# Substitutions in an antibody Fv against a DUF1905 protein

The target, a DUF1905 domain-containing protein from Actinomycetes, possibly one domain of it: MSEHITFQATPTTTDRGHIRLPLPVDPRTIWGRKKRHHVTGRIADIPFTGSIGFQGGTAFLVLSKDFRTRAGIEPGQPVTADLTEDTA

The starting Fv: VH: EVQLVQSGAEVKKPGSSVKVSCKASGYGSTKGALHWVRQAPGQGLEWIGYIYINTGITKYAQKFQGRVTLTSDKSTSTAYMELSSLRSEDTAVYYCARGTFDIYGFAVWGQGTTVTVSS VL: DIQMTQSPSSLSASVGDRVTITCRASEHIDKYLSWYQQKPGKVPKLLIYNANKLAEGVPSRFSGSGSGTDFTLTISSLQPEDVATYYCQHSYQLPATFGQGTRLEIK

Predicted starting complex, target first:
């Protein structure tokens, strides 16, 4: 059984045009250190699954164009995420 | 366990506004999105929009964009739905509803608030 | 918007009958479909979530199946207390639309 996290964050655009949702807390402090952190839950109240990426010590989730369209997400506007580890 | 308690019935004239409240209580009651759904007499269920009580972030169905405003008061765990420029076809029972973290359906419903729009 | 179409719009069945109600999404919604029961004069009650998961306290005679666009709610042996209108709803994308409903009556 894994802890749920809830946070508000603003999706940002990378230099290469990818859209990332930054995590405000290091997921390793919540779920322990792991080779890969898979998450499931909701972003903007729409079901989400994905893996946490790290760059420069900063944790993030990639928001695909399909997911952003389904969830009504625009870069620069904050969203709420409710996530836990995906144990599958 | 989350509970949702709504404000009482309203009778309104066309062209006016109504504001319905929905107070959430129980553990985790403000973590998910709180949805608003209406049901006109003898009709089906119609999704209006949602709000996250803690952040104030909202989304609206296009049909209601411009007439509905969802707000919240985090300190009282209460959501509000205001519908303006009321017409007779807005006569309905208005529900607040939400899922739980593990359930992608509306597991919890308020008792409903009847809004009657008549001249 | 994803349209949710239920079939039939209404039906009558006898106690003990196996009843099926279908819901078709106009676009793929994966497994993100819920079924609700609304008895006359009552608020809706969640029966099934994620297409086939039984909600807390719901009798085991209720079941759900399907994925993608075609979904079914089944009552294995109809009981008198199952008189209600049944709604499907997706939560795959915004807006989270409902089906038009299926009214179930006892013969």
């Amino acid at each position: 059984m894994s802890e749920h996290i809830t946070f508000q964050a603003t999706p940002t655009t990378t230099d290469r045009g990818h859209i990332r949702l930054p995590l405000p807390v290091d997921p390793r402090t919540i779920w322990g250190r792991k080779k890969r952190h898979h998450v499931t839950g909701r972003i903007a109240d729409i079901p989400f699954t994905g893996s946490i990426g790290f760059q420069g010590g900063t944790a993030f989730l990639v928001l695909s164009k399909d997911f952003r369209t389904r969830a009504g997400i625009e870069p620069g506007q904050p969203v709420t995420a409710d996530l836990t580890e995906d144990t599958a | 366990e989350v509970q949702l308690v709504q404000s009482g019935a309203e009778v309104k004239k066309p062209g006016s506004s109504v504001k319905v409240s929905c107070k959430a209580s129980g553990y985790g009651s403000t973590k998910g999105a709180l949805h608003w759904v209406r049901q006109a007499p003898g009709q089906g269920l119609e999704w209006i929009g949602y709000i996250y009580i803690n952040t104030g972030i909202t989304k609206y169905a296009q049909k209601f964009q411009g007439r509905v405003t969802l707000t919240s008061d985090k300190s009282t765990s209460t959501a509000y739905m205001e519908l303006s420029s009321l017409r007779s076809e807005d006569t309905a029972v208005y529900y607040c509803a939400r899922g739980t973290f593990d359930i992608y359906g509306f597991a919890v419903w308020g008792q409903g608030t009847t809004v009657t729009v008549s001249s | 918007d994803i349209q949710m179409t239920q079939s039939p719009s209404s039906l009558s069945a006898s106690v003990g009958d196996r009843v099926t109600i279908t819901c078709r999404a106009s676009e793929h919604i994966d497994k993100y479909l819920s079924w609700y029961q609304q008895k006359p004069g009552k608020v809706p009650k969640l029966l099934i979530y994620n297409a086939n998961k039984l909600a807390e306290g719901v009798p085991s005679r209720f079941s759900g199946s399907g994925s993608g666009t075609d979904f079914t709610l089944t009552i294995s042996s109809l009981q008198p207390e199952d008189v209600a209108t049944y709604y499907c709803q997706h939560s795959y994308q915004l807006p989270a639309t409902f089906g038009q409903g299926t009214r179930l009556e006892i013969k």

The site spans the target's loop residues G41 to P47, the strand around T80, and helical R70 and A71. Numbering is sequential along each chain, not by an antibody scheme.

All structures and outcomes here are computed, and none has been tested experimentally. Each design is compared with the baseline, the best so far, and only improvements carry forward.

## Heavy-chain A33→Y and Y50→H

Problem: Both original residues touch target D45, and Y50 hydrogen-bonds to target A44's backbone. What happens to predicted binding with A33→Y and Y50→H?

Solution: It is roughly unchanged. Y33 packs against A44 and D45 and bonds to target T80's backbone, perhaps offsetting H50's faint contact.

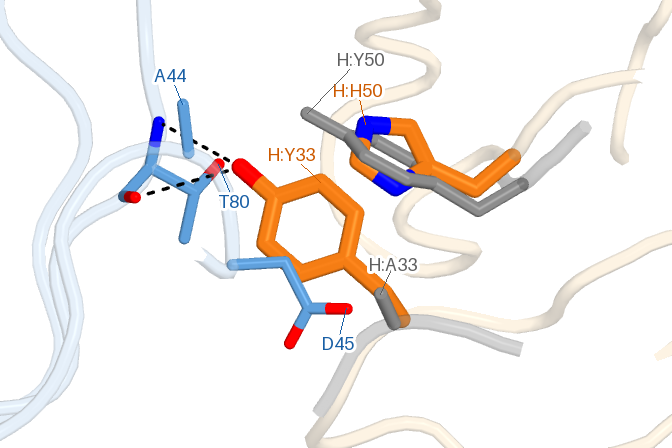
Heavy-chain A33→Y and Y50→H near target A44, D45 and T80, with old side chains gray, new ones orange and target residues blue. Each close-up shows one of several predicted models, with close polar atoms joined by dashes; the text counts only contacts that most of the models share.

## Heavy-chain D102→I and light-chain L94→Y

Problem: D102 grazes target H4; L94 touches target I46 and A71 and shares a backbone hydrogen bond with R70. Would D102→I and L94→Y strengthen the grip?

Solution: No, the predicted grip weakens. I102 finds no lasting partner, Y94 meets target R42 and D45, and the pose shifts, breaking heavy-chain H35's bond to D45. Tyrosine may be too bulky here.

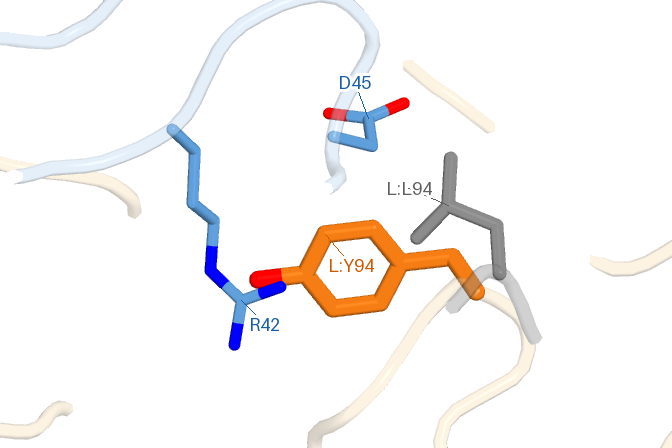
Light-chain L94→Y near target R42 and D45, with the old binder overlaid on the new pose.

## Heavy-chain F101→W and light-chain Y32→F

Problem: F101 rests on target H4, D82, L83 and T84, and Y32 on target P47. Could F101→W and Y32→F cost some grip?

Solution: No, the modelled grip stays as before. W101 keeps H4 and D82, and F32 keeps P47, suggesting that Y32's hydroxyl is dispensable.

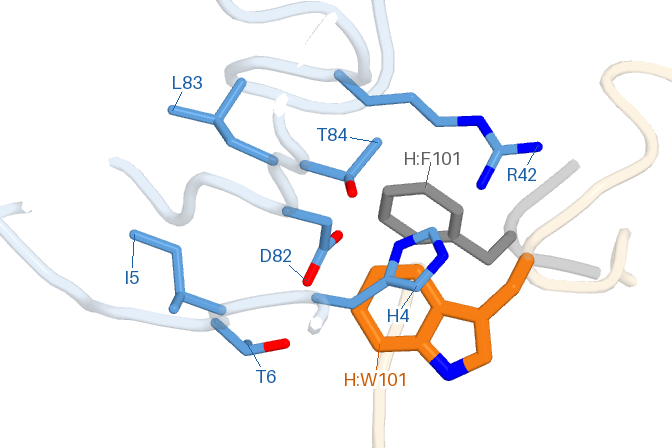
Heavy-chain F101→W near target H4, D82, L83 and T84.

## Heavy-chain Y52→A and light-chain Y32→G

Problem: Y52 lies against target D45 and T80 and hydrogen-bonds to D45's backbone; Y32 touches target P47. Should Y52→A with Y32→G bind worse than the baseline?

Solution: Yes, far worse in prediction, with no reliable placement on the target. Two rings vanish together, so either loss could be responsible.

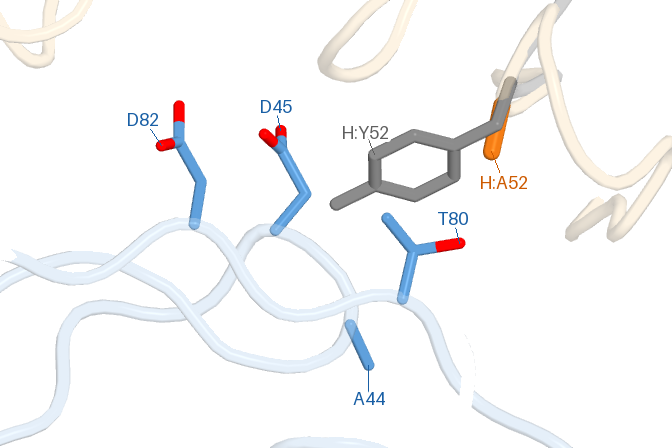
Heavy-chain Y52→A near target A44, D45 and T80.

## Heavy-chain T58→P and Y104→W

Problem: T58 has no regular target contact; Y104 bonds to target G41's backbone and touches R42 and P47. What happens with T58→P and Y104→W?

Solution: Predicted binding improves, and both join the baseline. W104 packs against target R42 and D45 and hydrogen-bonds to D45. Its broader ring may suit this loop, though P58, also without contacts, could help by stiffening its own.

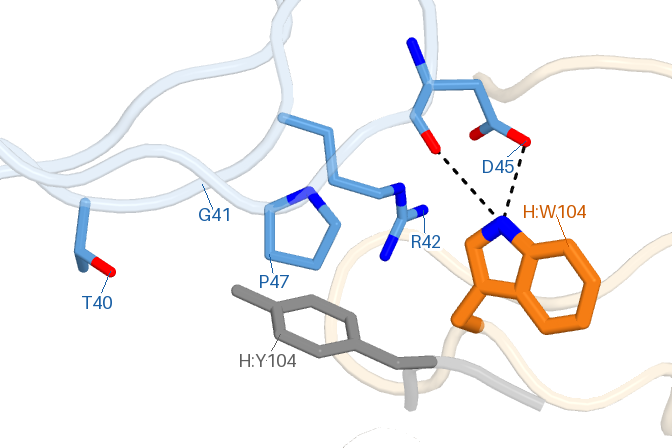
Heavy-chain Y104→W near target G41, R42, D45 and P47.

## Heavy-chain Y50→F and light-chain Y32→P

Problem: Y50 touches target A44 and D45, bonding to A44's backbone; Y32 touches target P47. Would Y50→F and Y32→P strengthen the grip?

Solution: No, the computed grip is far weaker. Both still pack, but F50 cannot make the bond. The earlier design with H50 tolerated that loss, so proline may also be distorting the light-chain loop.

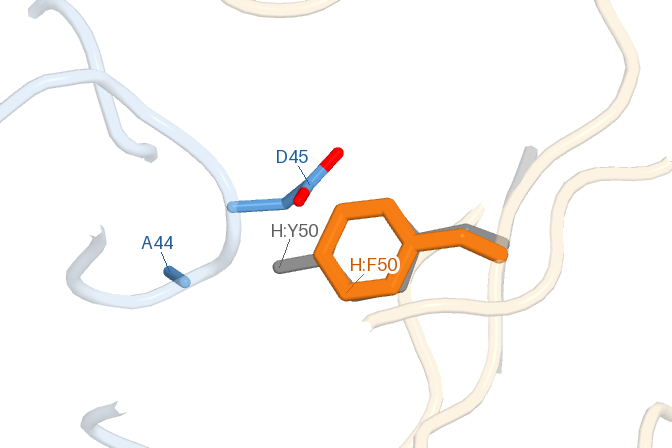
Heavy-chain Y50→F near target A44 and D45.

## Heavy-chain Y52→S and light-chain Y92→Q

Problem: Y52 bridges target D45 and T80; Y92 packs against target R70 and bonds to it through its backbone. Could Y52→S and Y92→Q cost some grip?

Solution: Yes, the predicted grip loosens greatly, leaving no dependable pose. Serine probably cannot match tyrosine's reach, though Q92 may contribute.

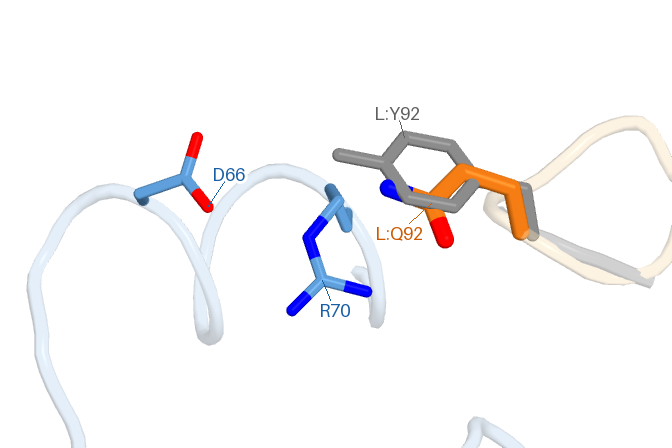
Light-chain Y92→Q near target D66 and R70.

## Heavy-chain Y52→L

Problem: Y52 offers target D45 and T80 a ring, and D45's backbone a hydroxyl. Should Y52→L bind worse than the baseline?

Solution: Yes, it is predicted to bind worse. L52 touches only target A44, and heavy-chain T55 loses its bond to T80. This lone substitution suggests that greasy bulk cannot replace the ring and hydroxyl.

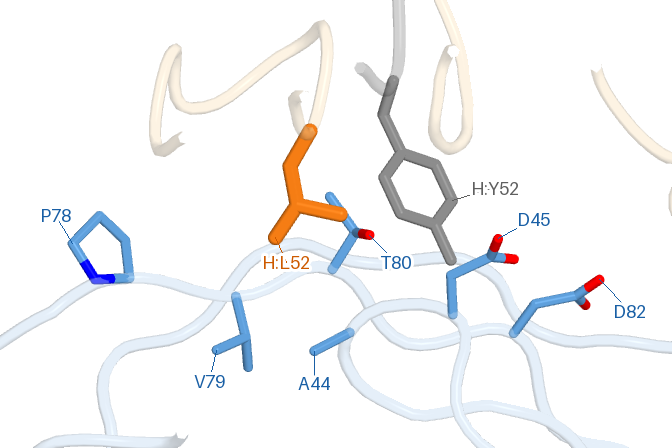
Heavy-chain Y52→L near target A44, D45 and T80.

## Heavy-chain Y52→S and light-chain Q93→E

Problem: Y52 spans target D45 and T80, while Q93 leans on target R70. What happens with Y52→S and Q93→E?

Solution: Predicted binding gets far weaker, and the docking is uncertain. Glutamate could attract R70, but shrinking Y52, shared by every design that loses its pose, probably dominates.

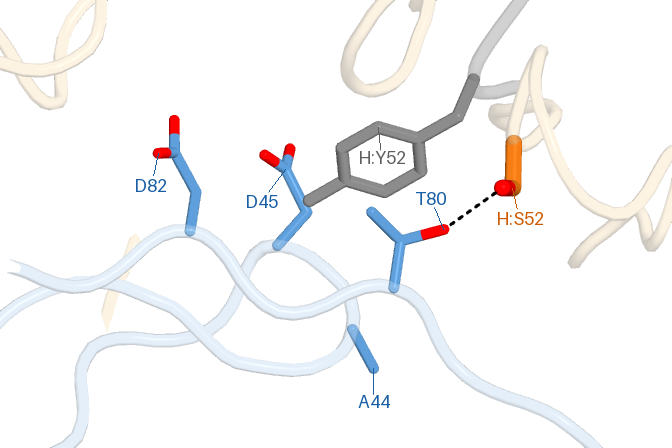
Heavy-chain Y52→S near target A44, D45 and T80.

## Heavy-chain N54→Y and F101→V

Problem: N54 brushes target T6; F101 covers target H4 and D82 to T84. Would N54→Y and F101→V strengthen the grip?

Solution: No, modelled binding stays roughly where it was. Neither new residue holds a target contact, so F101's packing appears to matter little.

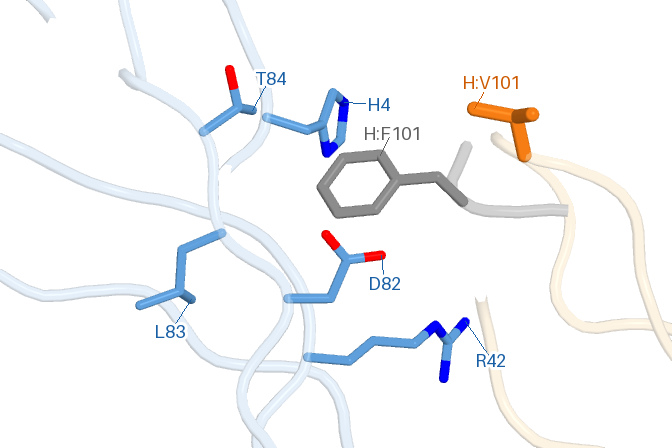
Heavy-chain F101→V near target H4, D82, L83 and T84.

## Heavy-chain T55→N

Problem: T55 touches target Q8 and T80 and hydrogen-bonds to T80. Could T55→N cost some grip?

Solution: No, the predicted grip tightens, and N55 joins the baseline. It keeps only the T80 bond. Elsewhere, heavy-chain I103 regains a backbone bond to target R42, and W104 gains target I46 but loses its D45 bond. The amide may allow better seating; its own contacts do not explain the gain.

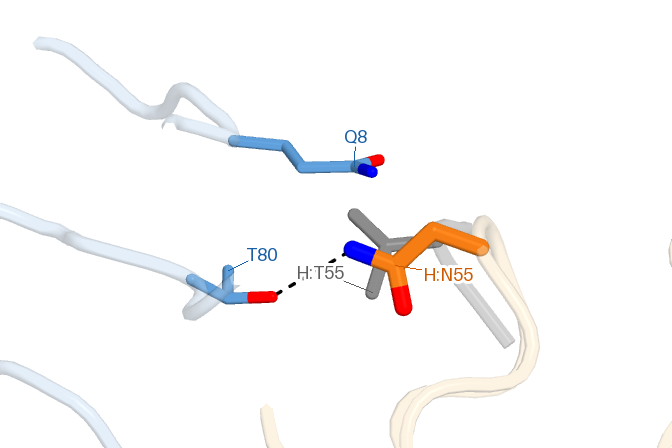
Heavy-chain T55→N near target Q8 and T80.

## Heavy-chain T100→M and light-chain A96→R

Problem: T100's backbone bonds to target R42; A96 has no persistent target contact. Should T100→M with A96→R bind worse than the baseline?

Solution: No, it is expected to bind better, and both carry forward. M100 keeps the backbone bond. R96 forms a salt bridge with target D45 and bonds to its backbone, plausibly outweighing repulsion from nearby target R42.

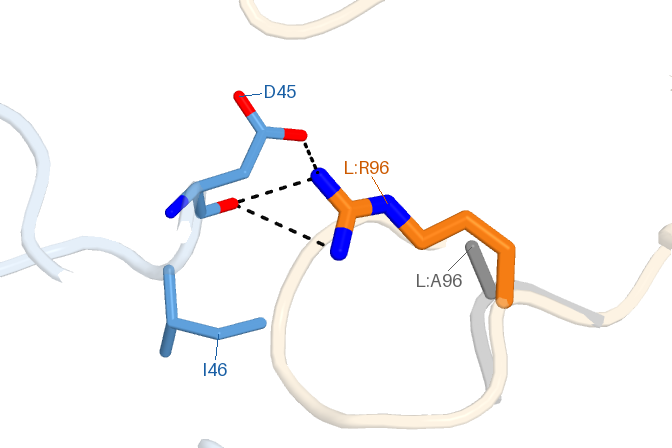
Light-chain A96→R near target D45 and I46.

## Heavy-chain M100→S

Problem: M100 meets target R42 through a backbone hydrogen bond. What happens with M100→S?

Solution: Very little, in prediction. Serine keeps that bond, so the side chain seems unimportant, pointing to light-chain R96 as the likelier source of the previous gain.

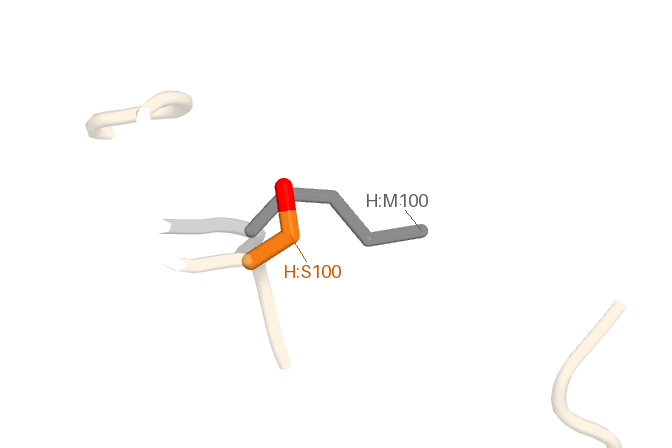
Heavy-chain M100→S, with no target residue close enough to draw.

## Heavy-chain W104→K and light-chain L94→R

Problem: W104 now covers target G41, R42 and D45 to P47; L94 touches target A71 and bonds to R70, backbone to backbone. Would W104→K and L94→R strengthen the grip?

Solution: No, the predicted grip weakens sharply. K104 only skims target T40 to R42, while R94 bonds to the backbones of target A44 and A71. Lost ring packing and extra positive charge near R42 and R70 could both hurt.

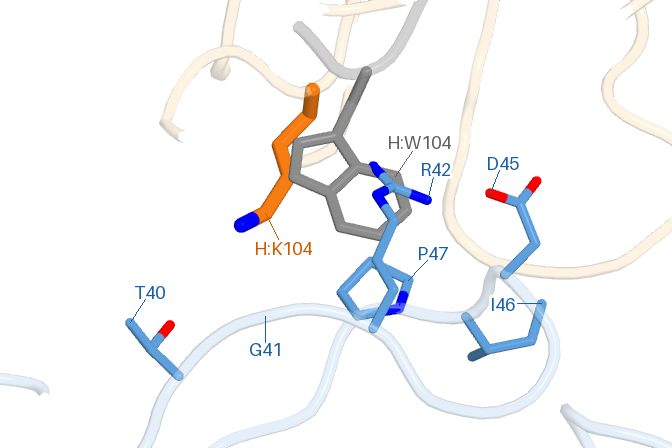
Heavy-chain W104→K near target G41, R42, D45, I46 and P47.

## Heavy-chain F101→L

Problem: F101 touches target H4, G41, D82 and T84, and its backbone bonds to R42. Could F101→L cost some grip?

Solution: No, the computed grip holds. L101 retains H4, D82 and the backbone bond, so a ring appears optional.

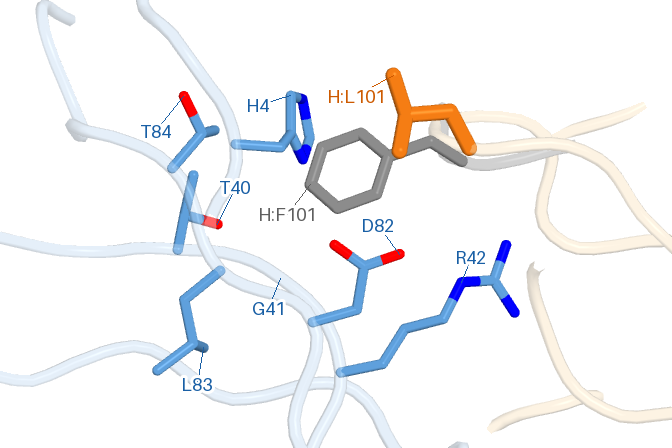
Heavy-chain F101→L near target H4, R42, D82 and T84.

## Heavy-chain N55→W and light-chain R96→F

Problem: N55 hydrogen-bonds to target T80, and R96 pairs with target D45. Should N55→W with R96→F bind worse than the baseline?

Solution: Yes, the prediction is worse. W55 spreads over target T6 to Q8 and T80, and F96 touches target I46. This packing apparently cannot repay the lost polar bonds, though the two effects are not separated.

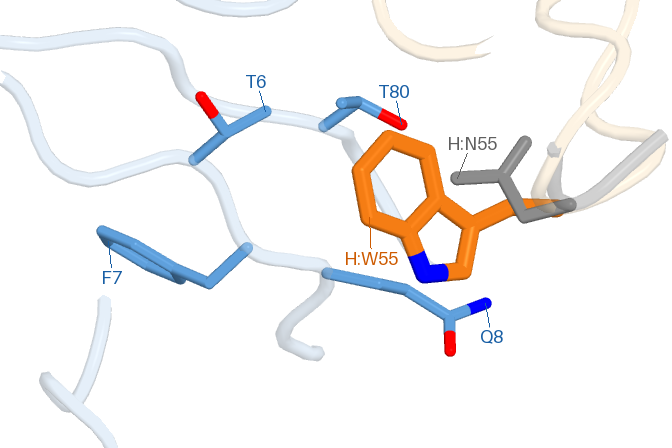
Heavy-chain N55→W near target T6, F7, Q8 and T80.

## Heavy-chain F101→T and light-chain Y92→F

Problem: F101 contacts target H4, G41, R42, D82 and T84; Y92 packs against target R70 and bonds to it through its backbone. What happens with F101→T and Y92→F?

Solution: Predicted binding is roughly unchanged. T101 keeps only H4, while F92 preserves both R70 interactions, suggesting the hydroxyl is unnecessary.

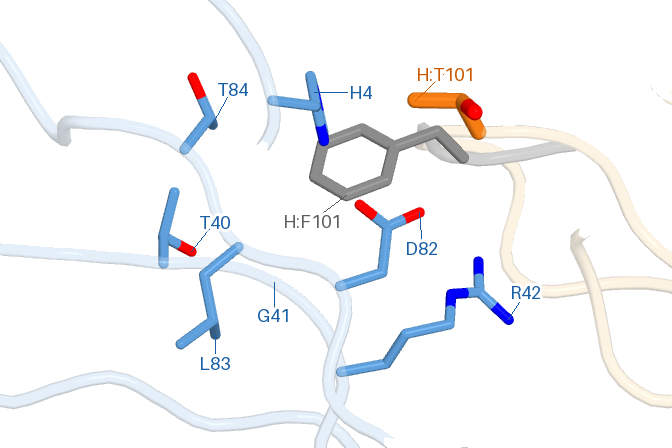
Heavy-chain F101→T near target H4, R42, D82 and T84.

## The resulting design

The best design carries heavy-chain T55→N, T58→P, T100→M and Y104→W, plus light-chain A96→R. It has a confidently modelled interface and is predicted to bind far better than the start.

Its sequence: VH: EVQLVQSGAEVKKPGSSVKVSCKASGYGSTKGALHWVRQAPGQGLEWIGYIYINNGIPKYAQKFQGRVTLTSDKSTSTAYMELSSLRSEDTAVYYCARGMFDIWGFAVWGQGTTVTVSS VL: DIQMTQSPSSLSASVGDRVTITCRASEHIDKYLSWYQQKPGKVPKLLIYNANKLAEGVPSRFSGSGSGTDFTLTISSLQPEDVATYYCQHSYQLPRTFGQGTRLEIK

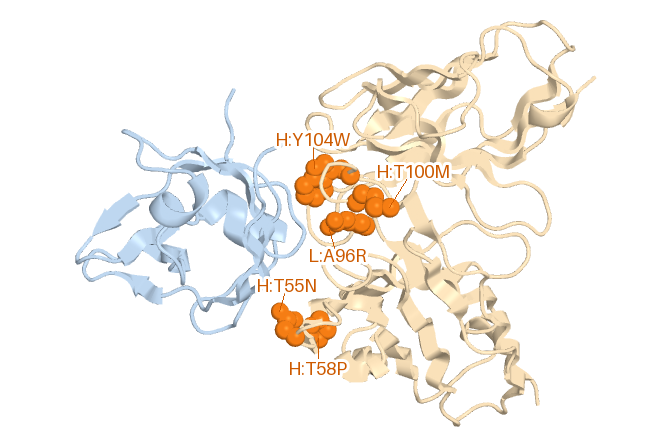
The final complex, with the target pale blue, the binder pale orange and substituted side chains as orange spheres.

## What this target wants

The predictions favor surrounding target D45 with partners: heavy-chain H35 and Y52 for hydrogen bonds, Y50 for packing and the neighboring A44 backbone, and light-chain R96 for opposite charge. They also favor a broad ring at heavy-chain 104 and asparagine at heavy-chain 55, facing target T80. Tyrosine or phenylalanine serves at light-chain 32 and 92, against target P47 and R70. Heavy-chain 100 and 101 tolerate varied side chains.

The clearest thing to avoid is replacing heavy-chain Y52 with a small or aliphatic residue. Paired substitutions also caution against glycine or proline at light-chain 32, tyrosine or arginine at light-chain 94, lysine at heavy-chain 104, and trading the polar bonds of heavy-chain N55 and light-chain R96 for aromatic bulk.